How does an antibody grip a surface where oily and charged side chains lie side by side? This site on a glyoxalase-like domain-containing protein mixes both across helix, strand and loop, and a polar group that is shut away from water generally needs a new partner.

Target: MPSAKPRANASLGLEVWAIGSWDELIGLRSQLAAAGRLIEVGDPSVLVGPDAGRYRQYIRVHVRTSEGAR

Starting antibody Fv: VH: EVQLVESGGGLVKPGGSLRLSCAASGFLFPFYYMHWVRQTPEKRLEWVATINYDGGDTYFPDSVKGRFTISRDNAKNSLYLQMNSLRAEDTAVYYCARGLNLIDGGLGSVMDVWGQGTTVTVSS VL: DIVMTQTPLSLSVTPGQPASISCKSSQRLLHSNGRTYLNWYLQKPGQSPQLLIYYASNRQSGVPDRFSGSGSGTDFTLKISRVEAEDVGVYYCMQSLQGPLTFGGGTKVEIK

Modelled complex:
């Protein structure tokens, strides 16, 4: 199971390891792409055990932050 | 190992039809846009068709629009190209390719894996 | 349609020497998301095309670092810092910013 530990490196964009169904991951990627926020995707992998029937995928996302504006 | 294998090429007369298949293995096929790209005898590469993850959207250049149909069967990890009303200028090696599409409309594609190709010859 | 023009049409290189291939597009390939949708492919003799570079300058996994892509707007360059025998083949650029997706005419690289 992935850890929810944040890593702050704004020059790389937000790195996300998402876990979900095919519909959820395709929906997320499609919405990010339509918003111009989808930078890169990795190859998905099939999960087993408690997450059987779900997938894990690396997604790199451009996110506007307010931190630099203050 | 990620693989794409095309089949169904052959010799056909002008006005004829042919159906190409592409068998995918070694990756989660439903997560990818898929493409057909052809290479003419002059070695020019021409994009021919694109299909989204579930087959709900398809895209074609004007040169084949209305004559070619692209489809996929995610349960069989297979991609198809139905070619009708074939012309001499459709003579080419046809490749299937998987795509990473990072913007809408089948655009932004990075075609990172290609098959070996199948040859279509349209001749009297 | 975006026309992609490659020069030279062919290039004969002494082993170990650098090579440079130009690709020019009839329109800018920069998207409002900040990315440039220009890819480079190599087709070795008897093989299908293989991806070398995406987003103008990013090397695909497994591609040696002697390959580099550069450029922006409408002018793009693929460089091979030291050409090896395995680099022989036809190099194609491709734009994916606008439909129809279009390729350059190819640049053949040979060893002399």
């Amino acid at each position: 199971m992935p850890s929810a530990k944040p890593r702050a490196n704004a020059s790389l964009g937000l790195e996300v390891w998402a876990i979900g169904s095919w519909d959820e991951l395709i929906g997320l990627r499609s919405q990010l792409a339509a918003a111009g926020r989808l930078i890169e995707v990795g190859d998905p992998s099939v999960l087993v055990g408690p997450d059987a029937g779900r997938y894990r995928q690396y997604i790199r996302v451009h996110v506007r932050t307010s931190e630099g504006a203050r | 190992e990620v693989q794409l294998v095309e089949s169904g090429g052959g010799l056909v007369k002008p006005g004829g039809s042919l159906r190409l298949s592409c068998a995918a293995s070694g990756f989660l096929f439903p997560f990818y846009y898929m493409h057909w790209v052809r290479q003419t005898p002059e070695k020019r590469l021409e994009w021919v068709a694109t299909i989204n993850y579930d087959g709900g959207d398809t895209y074609f250049p004007d040169s084949v629009k209305g004559r070619f149909t692209i489809s996929r069967d995610n349960a069989k990890n297979s991609l198809y190209l139905q070619m009708n009303s074939l012309r001499a200028e459709d003579t080419a090696v046809y490749y299937c390719a998987r795509g990473l599409n990072l913007i809408d409309g089948g655009l932004g594609s990075v075609m990172d894996v290609w098959g070996q190709g199948t040859t279509v010859t349209v001749s009297s | 349609d975006i026309v992609m023009t490659q020069t030279p049409l062919s290039l004969s290189v002494t082993p170990g020497q650098p090579a440079s291939i130009s690709c020019k597009s009839s329109q800018r390939l920069l998207h409002s998301n900040g990315r440039t949708y220009l890819n480079w492919y190599l087709q070795k003799p008897g093989q299908s095309p293989q991806l070398l570079i995406y987003y103008a300058s990013n090397r695909q996994s497994g591609v040696p670092d002697r390959f580099s892509g550069s450029g922006s707007g409408t002018d793009f360059t693929l460089k091979i810092s030291r050409v090896e025998a395995e680099d022989v083949g036809v190099y194609y650029c491709m734009q994916s910013l606008q439909g129809p997706l279009t390729f350059g005419g190819g640049t053949k690289v040979e060893i002399k």

Every structure and every shift in binding here comes from prediction, not measurement. Binder residues are marked VH or VL and numbered sequentially along each chain. Each candidate is made from the parent, the best design so far.

Problem: Does VL R35N improve predicted binding, or is it a liability?

Solution: Neither; it's about neutral. In CDR-L1, arginine rests against target I39, whereas asparagine hydrogen-bonds to that residue's backbone. The trade appears even, and the parent stays.

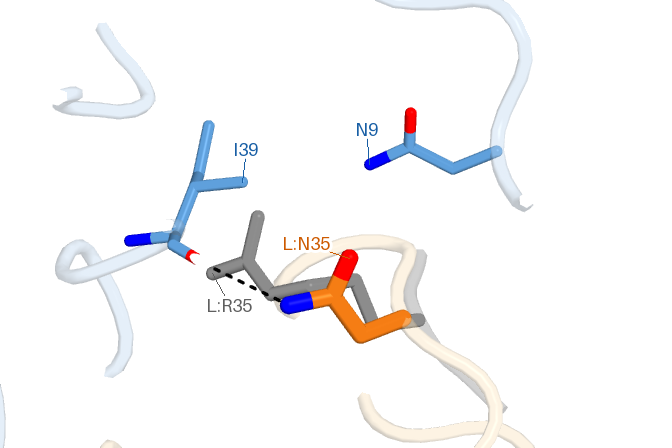
VL R35N near target N9 and I39, with the old binder laid onto the new pose (old side chain gray, new orange, target blue). Each close-up shows one of several predicted models, with close polar atoms joined by dashes; a bond that most other predictions lack is treated as absent in the text.

Problem: Suppose someone swaps in VH F31Y/Y32F/D104P. Is that an upgrade for predicted binding?

Solution: No, a steep downgrade. In the parent, VH F31 nestles among target W22, L25, P44 and Y55, VH Y32 hydrogen-bonds to target D43, and VH D104 touches target A34. Phenylalanine cannot make that hydrogen bond, but the candidate has no reliable placement and no single change can be blamed.

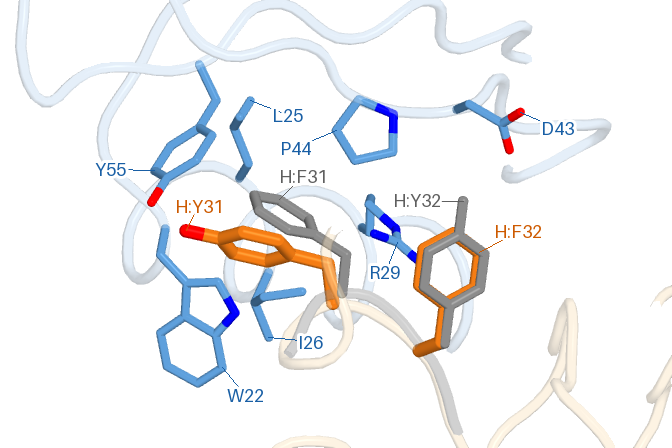
VH F31Y/Y32F laid onto the parent's pose, near target W22, D43 and P44.

Problem: Would swapping the parent for VH L100K/L102V improve our predicted hit against the target?

Solution: Yes, an improvement, and both changes carry forward. In CDR-H3, VH K100 leans on target V41, which leucine only grazed, while VH V102 leaves target L38 and E40. The binder shifts, bringing VH N101 to target L38 and the I39 backbone, and VH I103 to target A33, though VH Y53 loses target R29. The reseated loop may explain the gain.

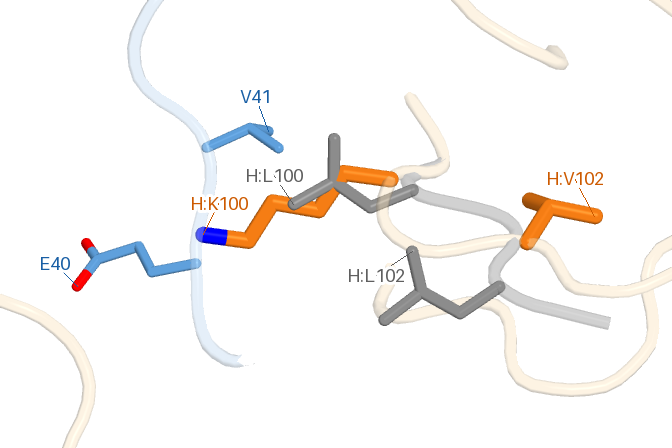
VH L100K/L102V near target E40 and V41, with the old binder laid onto the new pose.

Problem: Pick the word for the modelled binding of VH F31W: stronger or weaker?

Solution: Much weaker. The larger CDR-H1 ring reaches target R29 and Q57 but leaves Y55. Meanwhile VH L28 loses target V46, and VH P30 and Y53 lose contacts with target W22. The extra bulk seems to dislodge its neighbours.

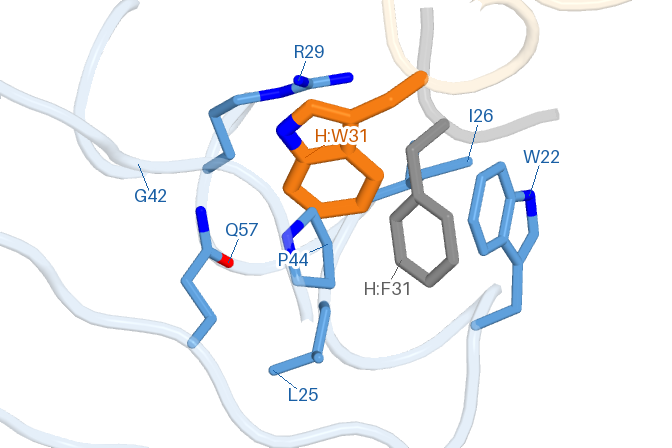
VH F31W among target W22, L25, R29 and Q57.

Problem: If VH F31I/VL R35N were the only difference from the parent, would binding remain the same?

Solution: No, it is predicted to fall sharply. No dependable pose emerges. The changes remove the VH F31 ring and VL R35, which by now hydrogen-bonds to the backbone of target G36 and L38. VL R35N was neutral in an earlier pose, so either loss could matter here.

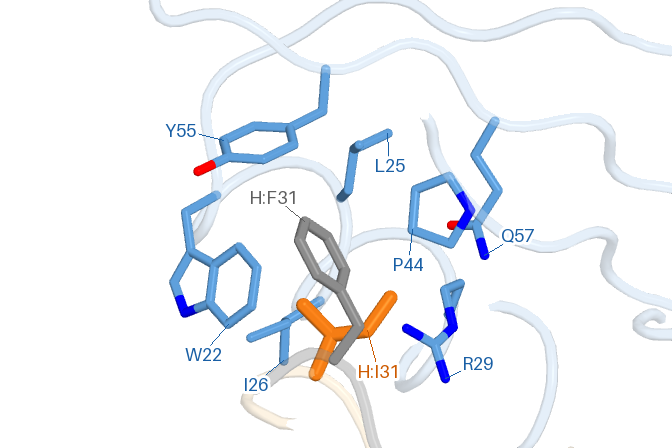
VH F31I among target W22, L25, P44 and Y55.

Problem: Does VH P30M improve computed binding, or is it a liability?

Solution: It improves it, and joins the parent. Methionine keeps this CDR-H1 position's backbone hydrogen bond to target W22 and adds packing against target W22 and Y55. Its flexible, nonpolar side chain probably moulds well to those rings.

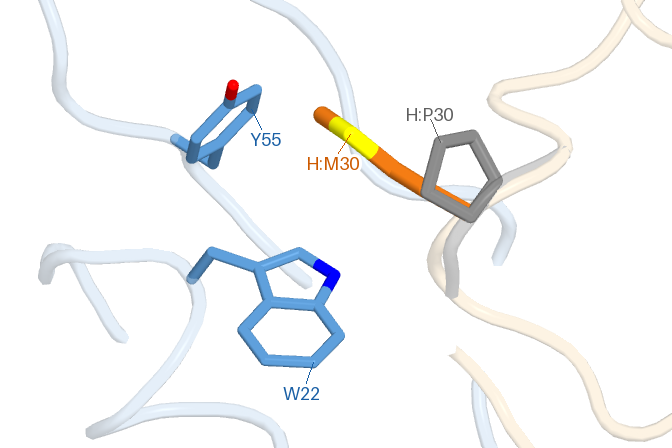
VH P30M beside target W22 and Y55.

Problem: Suppose someone swaps in VH L28D/VL R35L. Is that an upgrade?

Solution: No, a large predicted downgrade. VH L28 in CDR-H1 normally covers target P44, S45, V46 and Y55, where burying a carboxylate is likely costly. Leucine also lacks the hydrogen-bonding side chain of VL R35. With the pose uncertain, the effects cannot be separated.

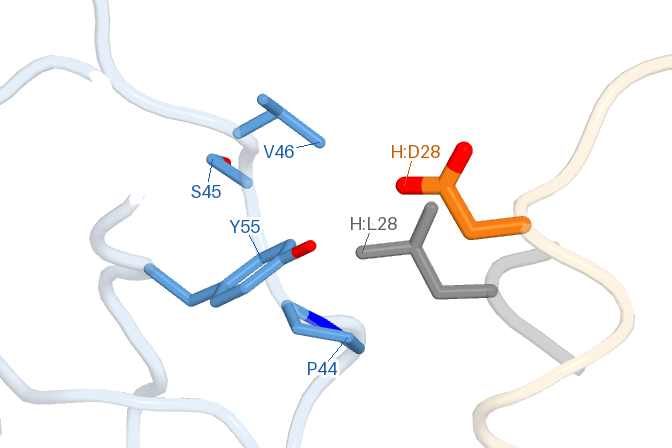
VH L28D beside target P44, S45, V46 and Y55.

Problem: Would trading the parent for VH R98D improve our hit?

Solution: No, a major setback is predicted. VH R98, at the base of CDR-H3, forms a salt bridge with target D43. The candidate cannot be placed with confidence, plausibly because one acid would now face another.

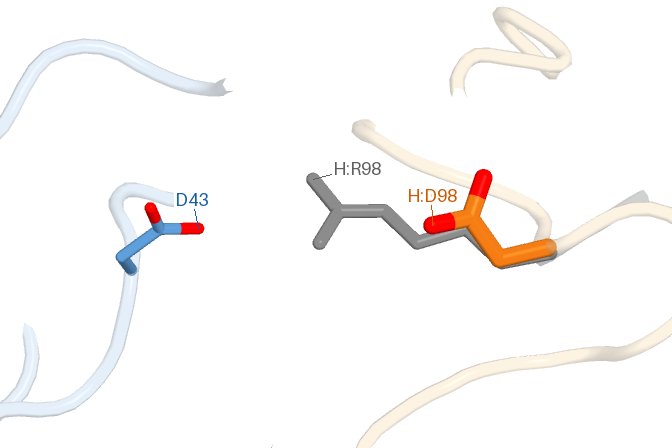
VH R98D beside target D43.

Problem: Stronger or weaker: which describes the predicted binding of VH F31Q/K100R?

Solution: Far weaker. No trustworthy pose results. Glutamine brings a polar amide to the largely hydrophobic surroundings of VH F31, a likely penalty, though replacing VH K100 against target V41 may contribute.

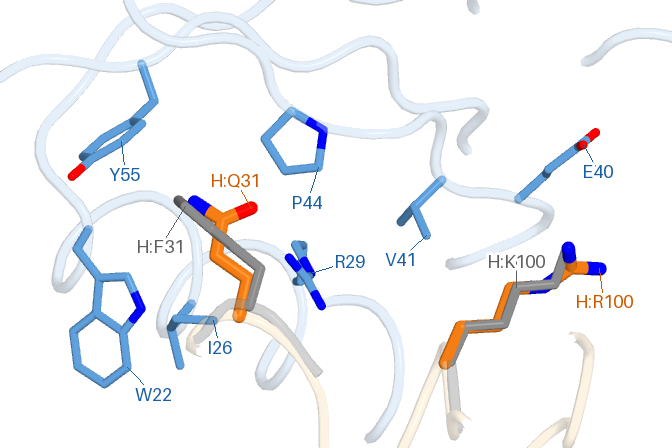
VH F31Q/K100R laid onto the parent's pose, near target W22, V41 and P44.

Problem: If VH V110K were the only difference, would computed binding remain the same?

Solution: No, it would decrease greatly. This CDR-H3 valine has no consistent contact with the target, and the candidate's pose is unresolved, so the contacts offer no explanation.

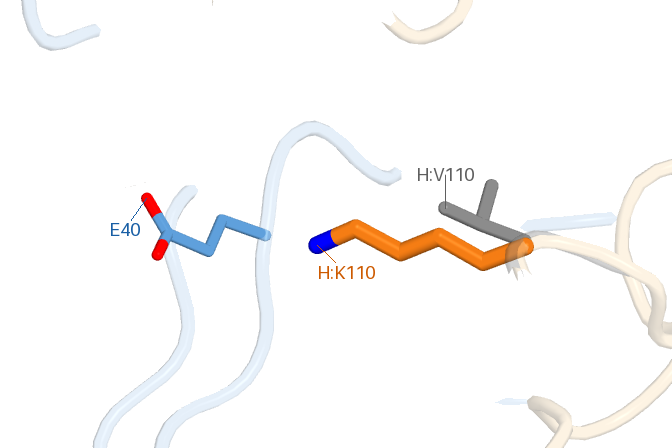
VH V110K laid onto the parent's pose, near target E40.

Problem: Does VH N101T/V110K with VL R35L improve predicted binding, or is it a liability?

Solution: It improves it, and all three changes carry forward. In a shifted pose, VH K110 forms a salt bridge with target E40, and VL L35 lies against target L12 and I39, giving up arginine's hydrogen bonds. VH T101 loses asparagine's bond to the target I39 backbone, and VH I103 leaves target A33 and A34. In return, VH K100 pairs with target D43, VH V102 meets target L38, and VH Y53 regains target R29. Since VH V110K alone fares badly, the lysine seems to need one or both companion changes.

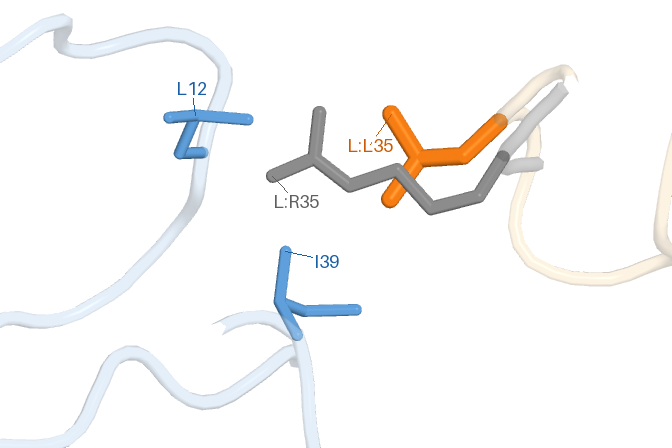
VL R35L near target L12 and I39, with the old binder laid onto the new pose.

Problem: Suppose someone swaps in VH R98K. Is that an upgrade for modelled binding?

Solution: No, a severe downgrade. Lysine keeps the charge, yet no convincing pose remains. Pairing with target D43 from here may require arginine's reach and forked, hydrogen-bonding tip.

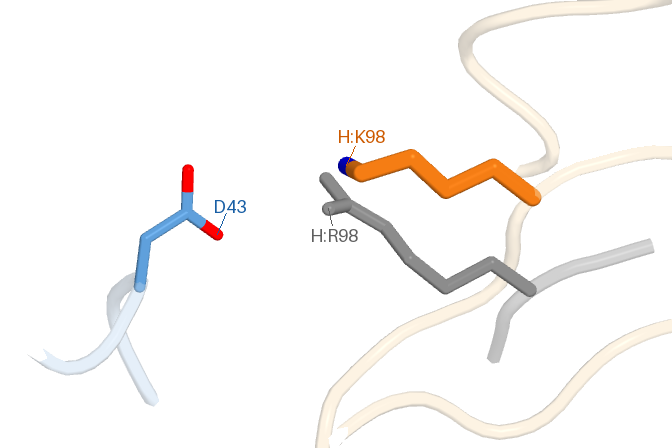
VH R98K beside target D43.

Problem: Would replacing the parent with VH L28T/F31M improve our hit?

Solution: No, it's a large predicted setback. VH T28 retains only target Y55, losing P44, S45 and V46. VH M31 touches the same residues as phenylalanine, but VH M30 and Y53 each lose a contact with target W22. Thinner packing around CDR-H1 is a likely cause, though neither change is isolated.

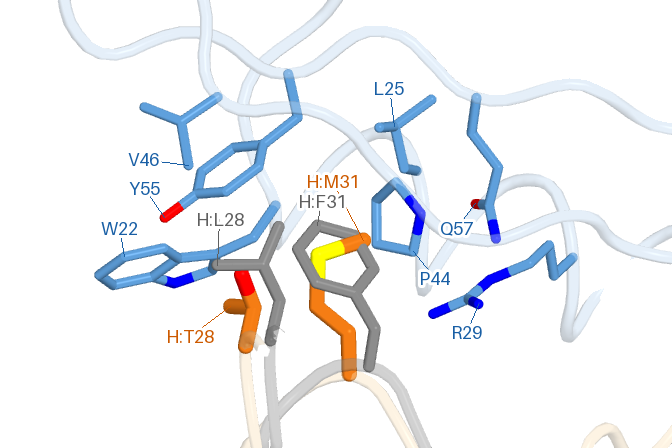
VH L28T/F31M near target W22, P44, V46 and Y55.

Problem: Pick the word for the expected binding of VH Y32V/Y53H: stronger or weaker?

Solution: Weaker. VH V32 loses tyrosine's hydrogen bond to target D43 and its contact with target P44. In CDR-H2, VH H53 keeps target I26 and a hydrogen bond to R29, but no longer lies against W22 or R29. Both smaller side chains appear to cover too little.

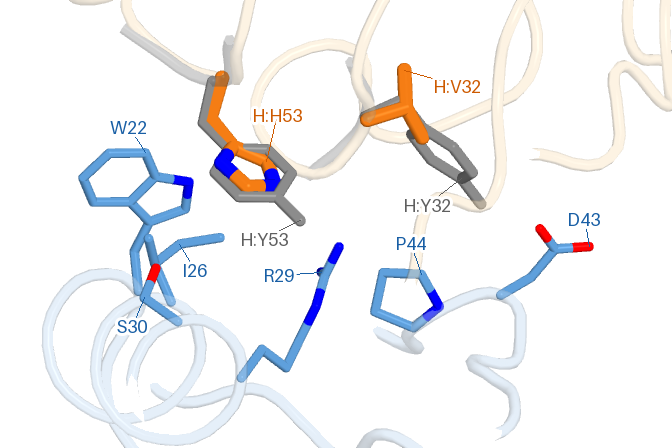
VH Y32V/Y53H near target W22, I26, R29 and D43.

Problem: If VH F31Y/VL N33V were the only difference, would binding remain the same?

Solution: No, it is expected to drop steeply. Tyrosine adds a hydroxyl where VH F31 may have no room to spare, and valine replaces VL N33 against target I39. The pose is uncertain, and either change could be responsible.

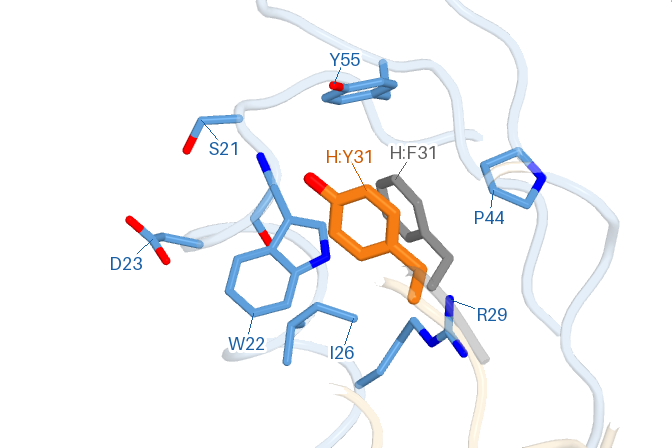
VH F31Y laid onto the parent's pose, near target W22, I26, P44 and Y55.

Problem: Does VH F31E improve predicted binding, or is it a liability?

Solution: It's a serious liability. The candidate finds no reliable pose, probably because a charge replaces the ring lodged among target W22, L25, I26, P44 and Y55.

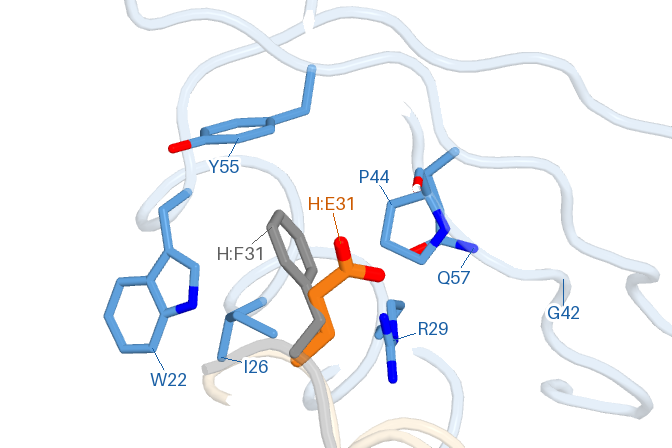
VH F31E laid onto the parent's pose, near target W22, I26, P44 and Y55.

The best design overall carries VH P30M/L100K/N101T/L102V/V110K and VL R35L. It is predicted to bind far better than the start, with a confidently modelled interface.

Final design: VH: EVQLVESGGGLVKPGGSLRLSCAASGFLFMFYYMHWVRQTPEKRLEWVATINYDGGDTYFPDSVKGRFTISRDNAKNSLYLQMNSLRAEDTAVYYCARGKTVIDGGLGSKMDVWGQGTTVTVSS VL: DIVMTQTPLSLSVTPGQPASISCKSSQRLLHSNGLTYLNWYLQKPGQSPQLLIYYASNRQSGVPDRFSGSGSGTDFTLKISRVEAEDVGVYYCMQSLQGPLTFGGGTKVEIK

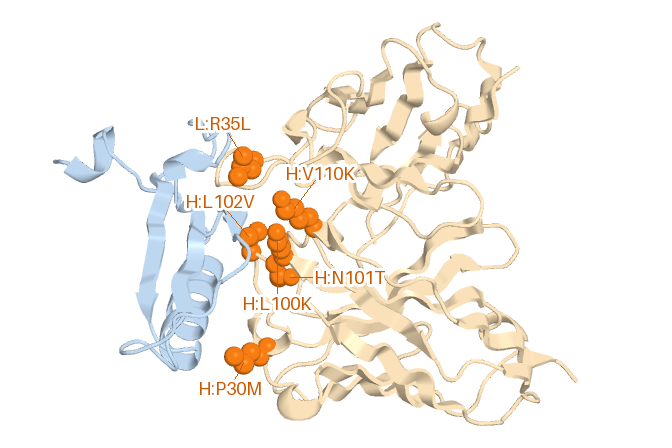
The final complex, with the target pale blue, the binder pale orange and side chains that differ from the start as orange spheres.

On the hydrophobic patch around target W22, P44 and Y55, the predictions favor leucine at VH 28, methionine at VH 30 and phenylalanine at VH 31, flanked by tyrosines at VH 32 and 53 that both pack and hydrogen-bond. For the acids, they favor VH R98 and K100 at target D43, and VH K110 at target E40 when accompanied by VH T101 and VL L35. Nonpolar VH V102 and VL L35 cover target L38, I39 and L12.

They argue against replacing VH F31, since every candidate that does so fares far worse, and against exchanging VH R98, even for lysine. Adding VH K110 alone is also disfavored. Polar residues at VH 28 and smaller ones at VH 32 and 53 look unpromising too, though that evidence comes only from combined changes.